# A helical minibinder against a DUF4276 family protein

The binder covers a mostly helical surface on its target, a DUF4276 family protein from Xanthomonadaceae. One target helix presents a leucine and an alanine among charged side chains, a nearby loop adds an aspartate, and the C-terminal helix offers neighboring glutamates.

Target sequence: MIGIIVDGEGDYAAFKARYRTGVRVYRSDGPRGHLVSDEAIISGAKKQIEQLRKFGCEKIAIVTDLEDRKIHCSEFKLSCEARIRDSGYGDDVCIFVADRMLENWILADVAYLSTKKVYLKKVGRQKRYESTDGKSELKKLFEKGYDYSEIRHGQELFPLLRSDQAVKFSPSFATFIEELGLA

The 67-residue binder lays two helices across this surface.

Starting binder sequence: GVAELKRIIDALRNILFALIAQKHAAVASGDTEKAEETTAKIRELIAIRTRVKRIYLREKYAEEARQ

All structures and binding outcomes here are computed predictions, and none comes from an experiment. Substitutions are always in the binder, and each round is compared with the parent sequence, the best design up to that point.

## Helix 1 and the target residues facing it

Round 1. Does F to I at position 17 leave predicted affinity intact?

Prediction: No, it drops, and F17 stays. The binder's phenylalanine lies across target L78, E81, A82 and R85, whereas isoleucine reaches only A82. The shorter, branched side chain probably covers too little of this patch.

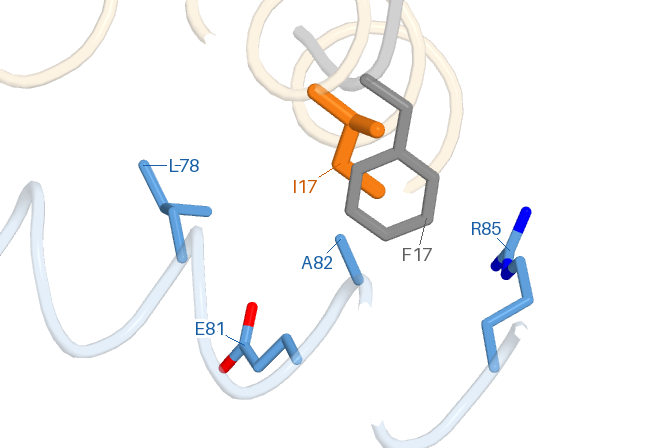
F to I at position 17, with the old side chain in gray, the new one in orange and target L78, E81, A82 and R85 in blue. Each close-up shows one of several predicted models, with close polar atoms joined by dashes; the description keeps to bonds found in a majority of the models.

Round 2. Would F to Y at position 17 make the binder better?

Prediction: Probably not; it looks worse and is set aside. Tyrosine keeps the ring but touches only target A82, and binder R13 loses its salt bridge to target D91. The added hydroxyl may keep the ring from settling where phenylalanine does.

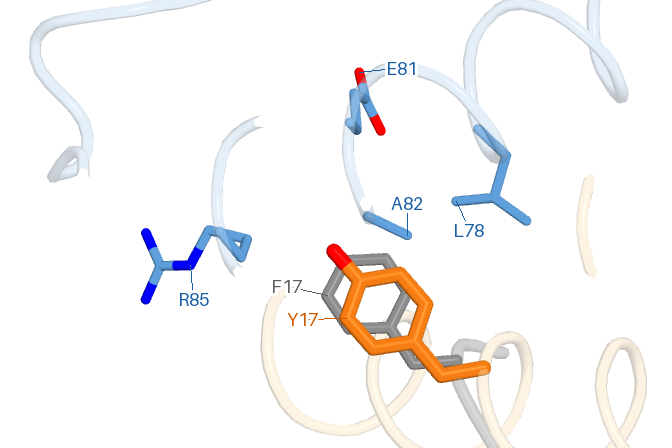
F to Y at position 17, beside target L78, E81, A82 and R85.

Round 3. How does predicted affinity respond to K to R at position 6?

Prediction: It holds about steady, and the parent sequence keeps K6. Both side chains form a salt bridge with D91 in a target loop, so either positive group seems to serve.

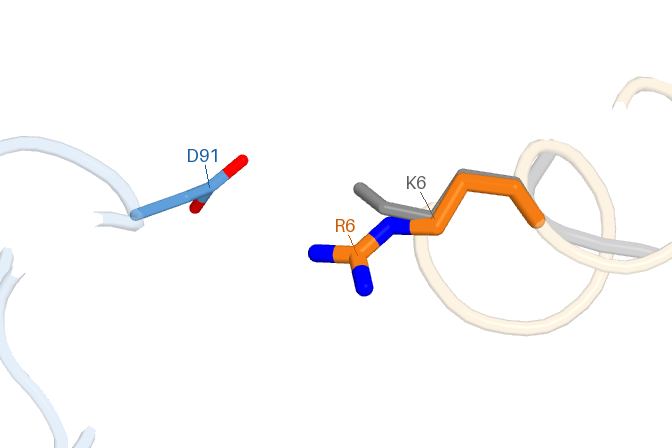
K to R at position 6, beside target D91.

## Helix 2 and the target's glutamates

Round 4. Does L to E at position 57 reduce modelled affinity for the target?

Prediction: Yes, sharply, so L57 remains. The leucine rests against target E178 and E179, while the variant cannot be placed reliably on the target. Repulsion between the new carboxylate and those glutamates is a likely cause.

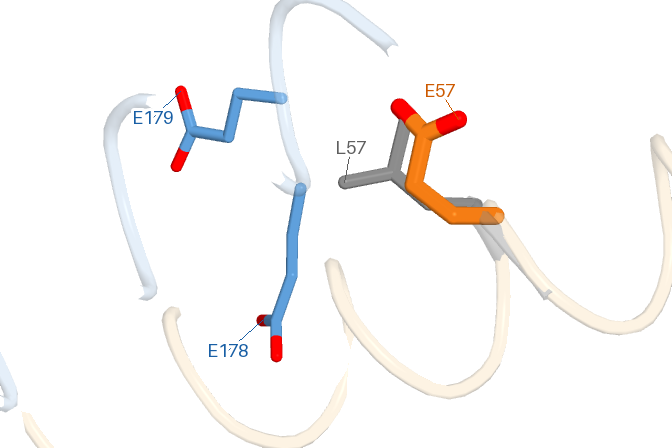
L to E at position 57, overlaid on the parent's pose near target E178 and E179.

Round 5. Would you expect R to L at position 49 to loosen the binder's hold?

Prediction: No, the computed hold tightens, and L49 enters the parent sequence. Binder R49 forms a salt bridge with target E81, whereas leucine only grazes target L78. Binder R13 now pairs with E81 instead of target D91 and no longer sits close to the target's positive R85. This rearrangement of charges may matter more than the leucine's own contact.

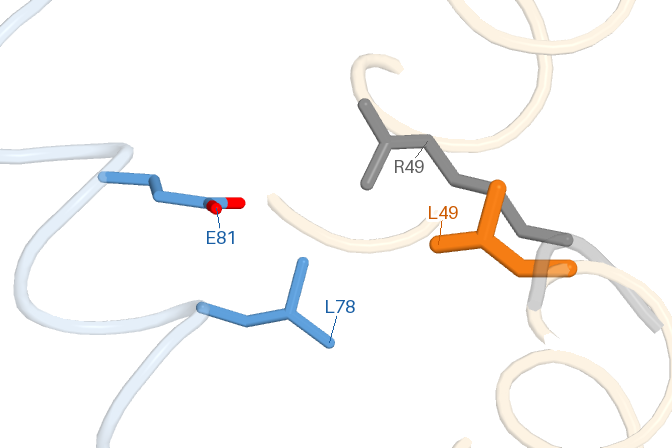
R to L at position 49, beside target L78 and E81.

## The patch around target L78

Round 6. After F to D at position 17, does predicted binding go down?

Prediction: Yes, a long way, and the substitution is dropped. The ring that spans target L78, E81, A82 and R85 is gone, and no dependable bound arrangement emerges. Aspartate is small and costly to take out of water, which probably suits this partly nonpolar patch poorly.

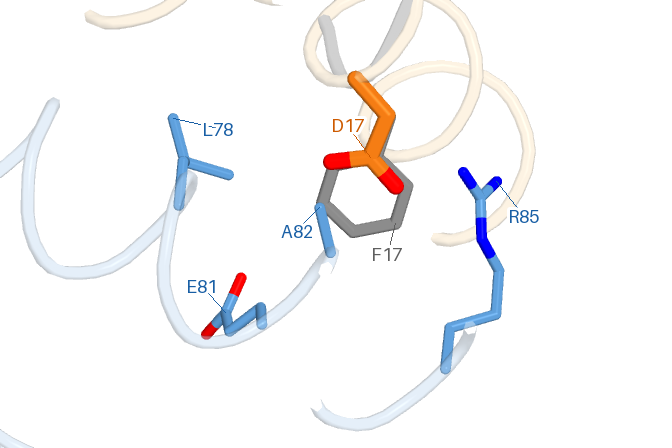
F to D at position 17, overlaid on the parent's pose near target L78, E81, A82 and R85.

Round 7. Do F to M at position 17 and I to T at position 42 together leave predicted affinity intact?

Prediction: No, it falls steeply, and neither is kept. In the parent, F17 covers the patch around target L78, and I42 on helix 2 leans on target E75. The variant's placement is uncertain. Both substitutions may weaken nonpolar packing, but this round cannot separate their effects.

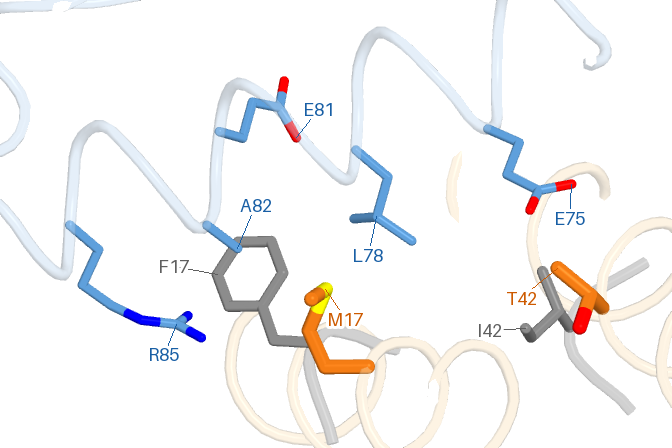
F to M at position 17 and I to T at position 42, with target E75, L78, E81, A82 and R85.

Round 8. Would I to R at position 46 improve the binder?

Prediction: Probably not; it looks far worse, and I46 stays. Isoleucine sits against target S74, E75 and L78, while the arginine variant finds no convincing way to dock. Although E75 offers an opposite charge, a long, charged side chain seems to fit badly so close to L78.

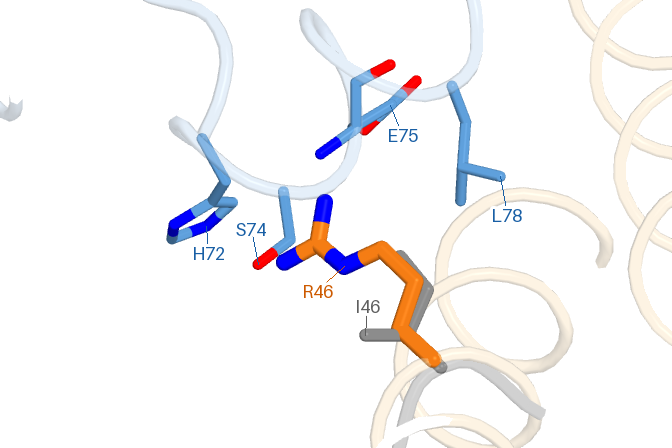
I to R at position 46, overlaid on the parent's pose near target H72, S74, E75 and L78.

## The target's C-terminal helix

Round 9. What happens to predicted affinity with L to Y at position 57?

Prediction: It rises, and Y57 joins L49 in the parent sequence. Leucine touches target E178 and E179, while tyrosine concentrates on E179. Binder Y61 gains packing against E179 and a hydrogen bond to its backbone, and binder I20 picks up target E75. The broad ring may seat this end of helix 2 better, helping other residues make contact.

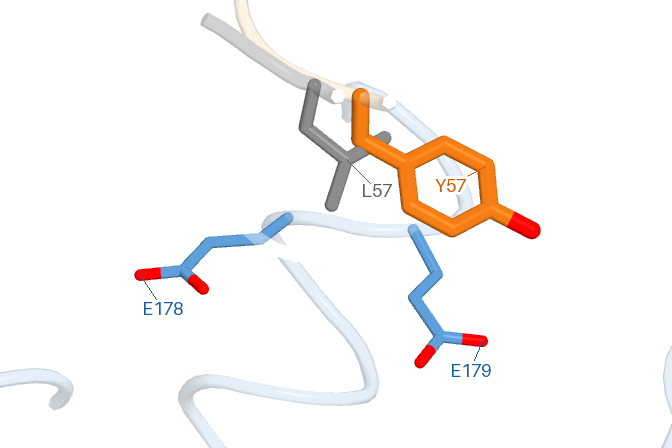
L to Y at position 57, beside target E178 and E179.

Round 10. Does R to N at position 54 reduce the binder's computed affinity?

Prediction: Yes, greatly, so R54 is retained. Arginine forms a salt bridge with target E178, and with asparagine the binder has no well-defined position on the target. The short, neutral side chain cannot replace that charge pair, which appears to be an important anchor.

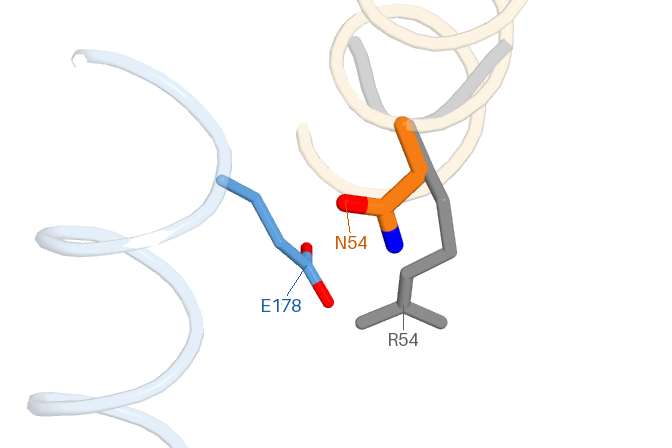
R to N at position 54, overlaid on the parent's pose near target E178.

## The target helix from L78 to R85

Round 11. Would you expect F to M at position 17, on its own, to loosen the binder's hold?

Prediction: Yes, the modelled hold loosens, and F17 stays. Methionine keeps target L78 and A82 but misses E81 and R85. Binder K6 also loses its salt bridge to target D91, and binder N14 its hydrogen bond to R85. A flexible nonpolar chain seems to replace the ring only in part. The loss is milder than in round 7, but the parent sequence differs too, so T42 cannot simply be blamed for the gap.

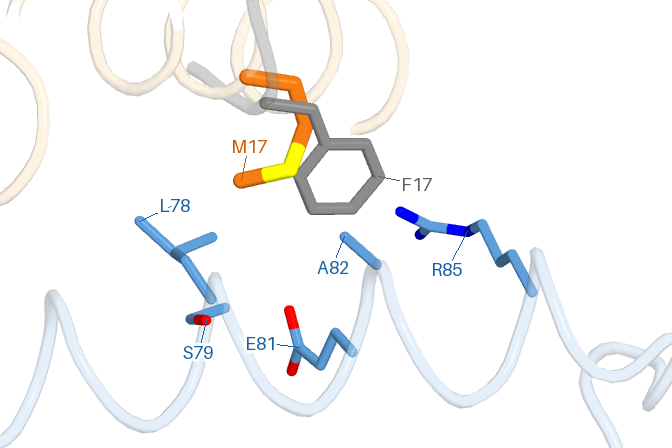
F to M at position 17, beside target L78, S79, E81, A82 and R85.

Round 12. With Y57 now in the parent sequence, does predicted binding go down after F to D at position 17?

Prediction: Yes, it goes down, though less than in round 6, and aspartate is again left out. D17 forms a salt bridge with target R85, but the ring's packing disappears. So do binder N14's hydrogen bond to R85 and binder I20's contact with target E75. The new charge pair apparently cannot repay these losses.

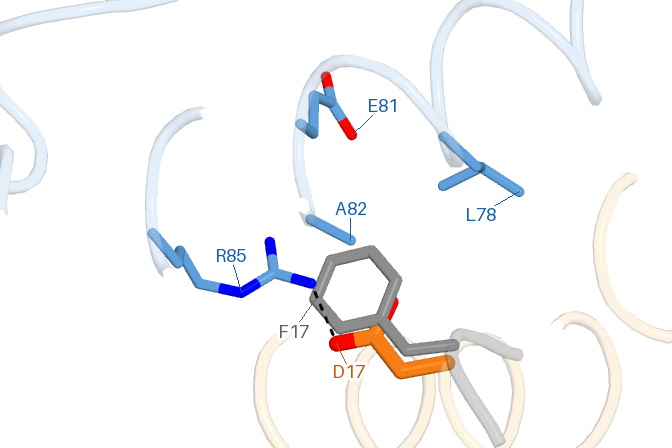
F to D at position 17, beside target L78, E81, A82 and R85.

## Helix 2 against target E178 to G181

Round 13. Is predicted affinity intact after K to A at position 53 together with Y to F at position 61?

Prediction: No, it drops heavily, and both are discarded. In the parent, K53 lies near target K77 but packs against target E179 and forms a salt bridge with it. Y61 hydrogen-bonds to the E179 backbone and rests on target E179, L180 and G181. The variant lacks both the charge and the hydroxyl and yields no trustworthy complex. Either loss, or both, could be responsible.

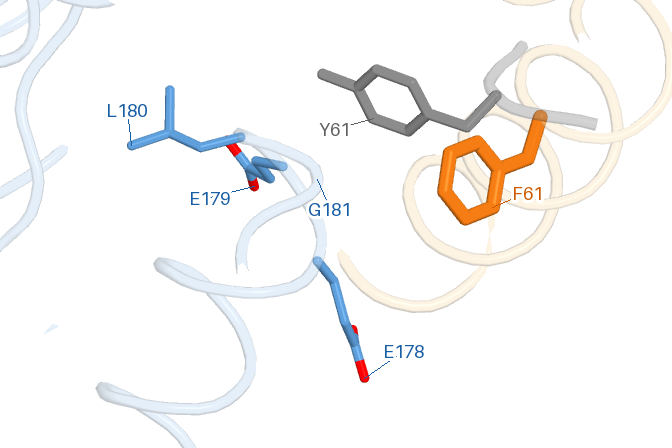
Y to F at position 61, overlaid on the parent's pose near target E178, E179, L180 and G181.

Round 14. Would Y to A at position 57 make a better binder?

Prediction: Probably not; it looks much worse, and Y57 remains. Tyrosine lies against target E179, whereas alanine makes no lasting contact. The salt bridges from binder R54 to target E178 and from binder K6 to target D91 also vanish, as does binder I20's contact with target E75. Such widespread losses suggest that bulk at position 57 steadies the whole binder.

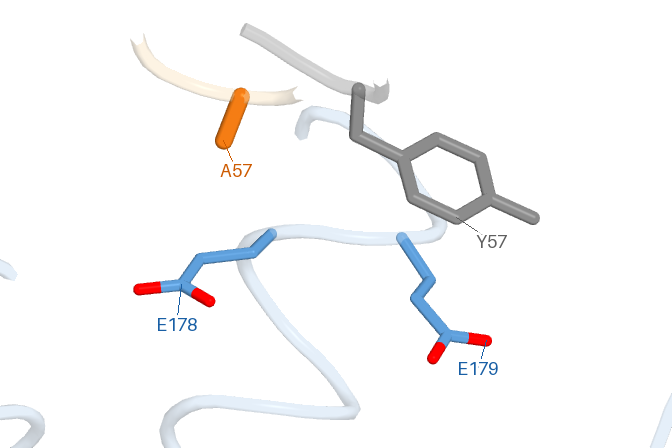
Y to A at position 57, beside target E178 and E179.

## The target surface from H72 to R85

Round 15. How does predicted affinity change with N to D at position 14 and I to Y at position 46?

Prediction: It stays about level, and the parent sequence is unchanged. Position 14 trades a hydrogen bond with target R85 for a salt bridge. Y46 keeps isoleucine's contacts with target S74 and L78 but not E75, which binder I42 also leaves. The substitutions may each be neutral, or they may offset one another.

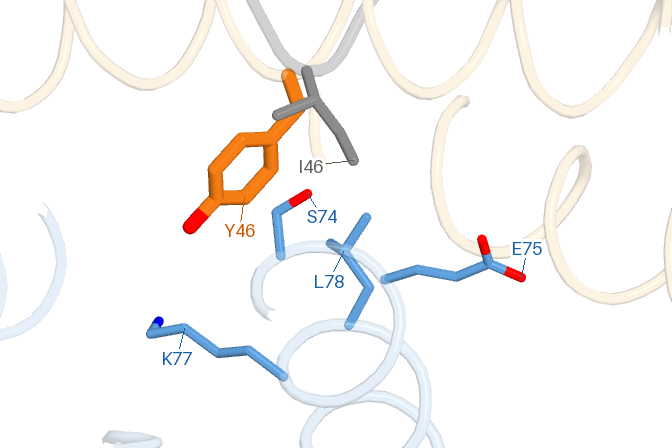
I to Y at position 46, beside target S74, E75, K77 and L78.

Round 16. Do I to L at position 20 and R to L at position 43 reduce modelled affinity?

Prediction: No, they raise it, and both pass into the parent sequence. Binder I20 touches target E75 and L78, while L20 keeps only L78. R43 scarcely reaches H72 in a target loop, whereas L43 settles against it. Binder R13 loses its salt bridge to target E81, and binder I42 its contact with E75. Nonpolar packing on the histidine ring is a plausible gain, but neither substitution is tested alone.

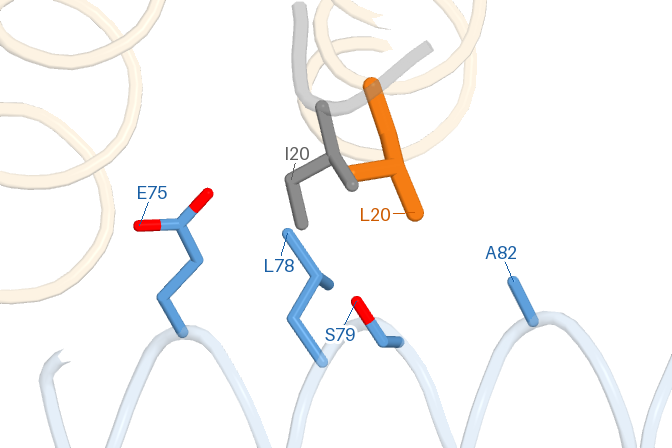
I to L at position 20, beside target E75, L78, S79 and A82.

Round 17. Would you expect L to R at position 49 to loosen the binder's hold?

Prediction: No, the computed hold is about the same, and L49 stays. Leucine has no persistent target contact in this parent. Arginine restores the salt bridge with target E81, and binder Y61 gains a hydrogen bond to the backbone of target L180. The contacts do not explain why this brings no gain, and leucine's advantage in round 5 seems to depend on the surrounding sequence.

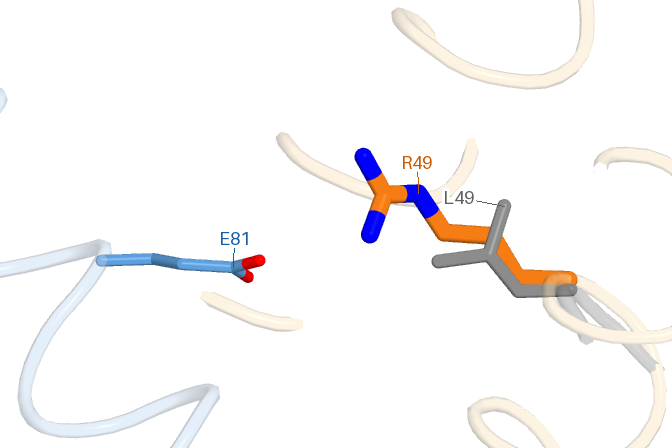
L to R at position 49, beside target E81.

## The whole interface

The best design comes from round 16 and is predicted to be far better than the start. It carries I to L at position 20, R to L at positions 43 and 49, and L to Y at position 57.

Best binder sequence: GVAELKRIIDALRNILFALLAQKHAAVASGDTEKAEETTAKILELIAILTRVKRIYYREKYAEEARQ

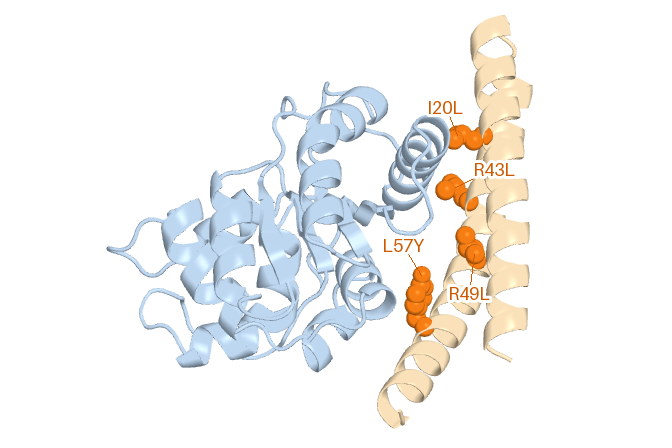
The whole final complex, with the target in pale blue, the binder in pale orange and the side chains that differ from the start as orange spheres.

The predictions favor a nonpolar center over target L78 and A82. Binder F17 carries it, supported by L16, L20 and I46, with L43 reaching target H72. Phenylalanine outperforms isoleucine, tyrosine, methionine and aspartate at position 17. Position 46 suits isoleucine and tolerates tyrosine, at least alongside D14.

At the target's acidic C-terminal helix, the predictions favor a large, uncharged residue at binder position 57, with tyrosine the best of those tried, and a positive R54 facing target E178. Binder K53 and Y61 are best kept too, though they are tested only as a pair. Elsewhere there is more freedom: position 6 takes lysine or arginine opposite target D91, and position 49 takes leucine or arginine in the best design.

The predictions argue against replacing F17, putting arginine at position 46, removing the charge at position 54, or making position 57 small or acidic. A new salt bridge is not by itself a reason to expect tighter binding, especially where it costs packing.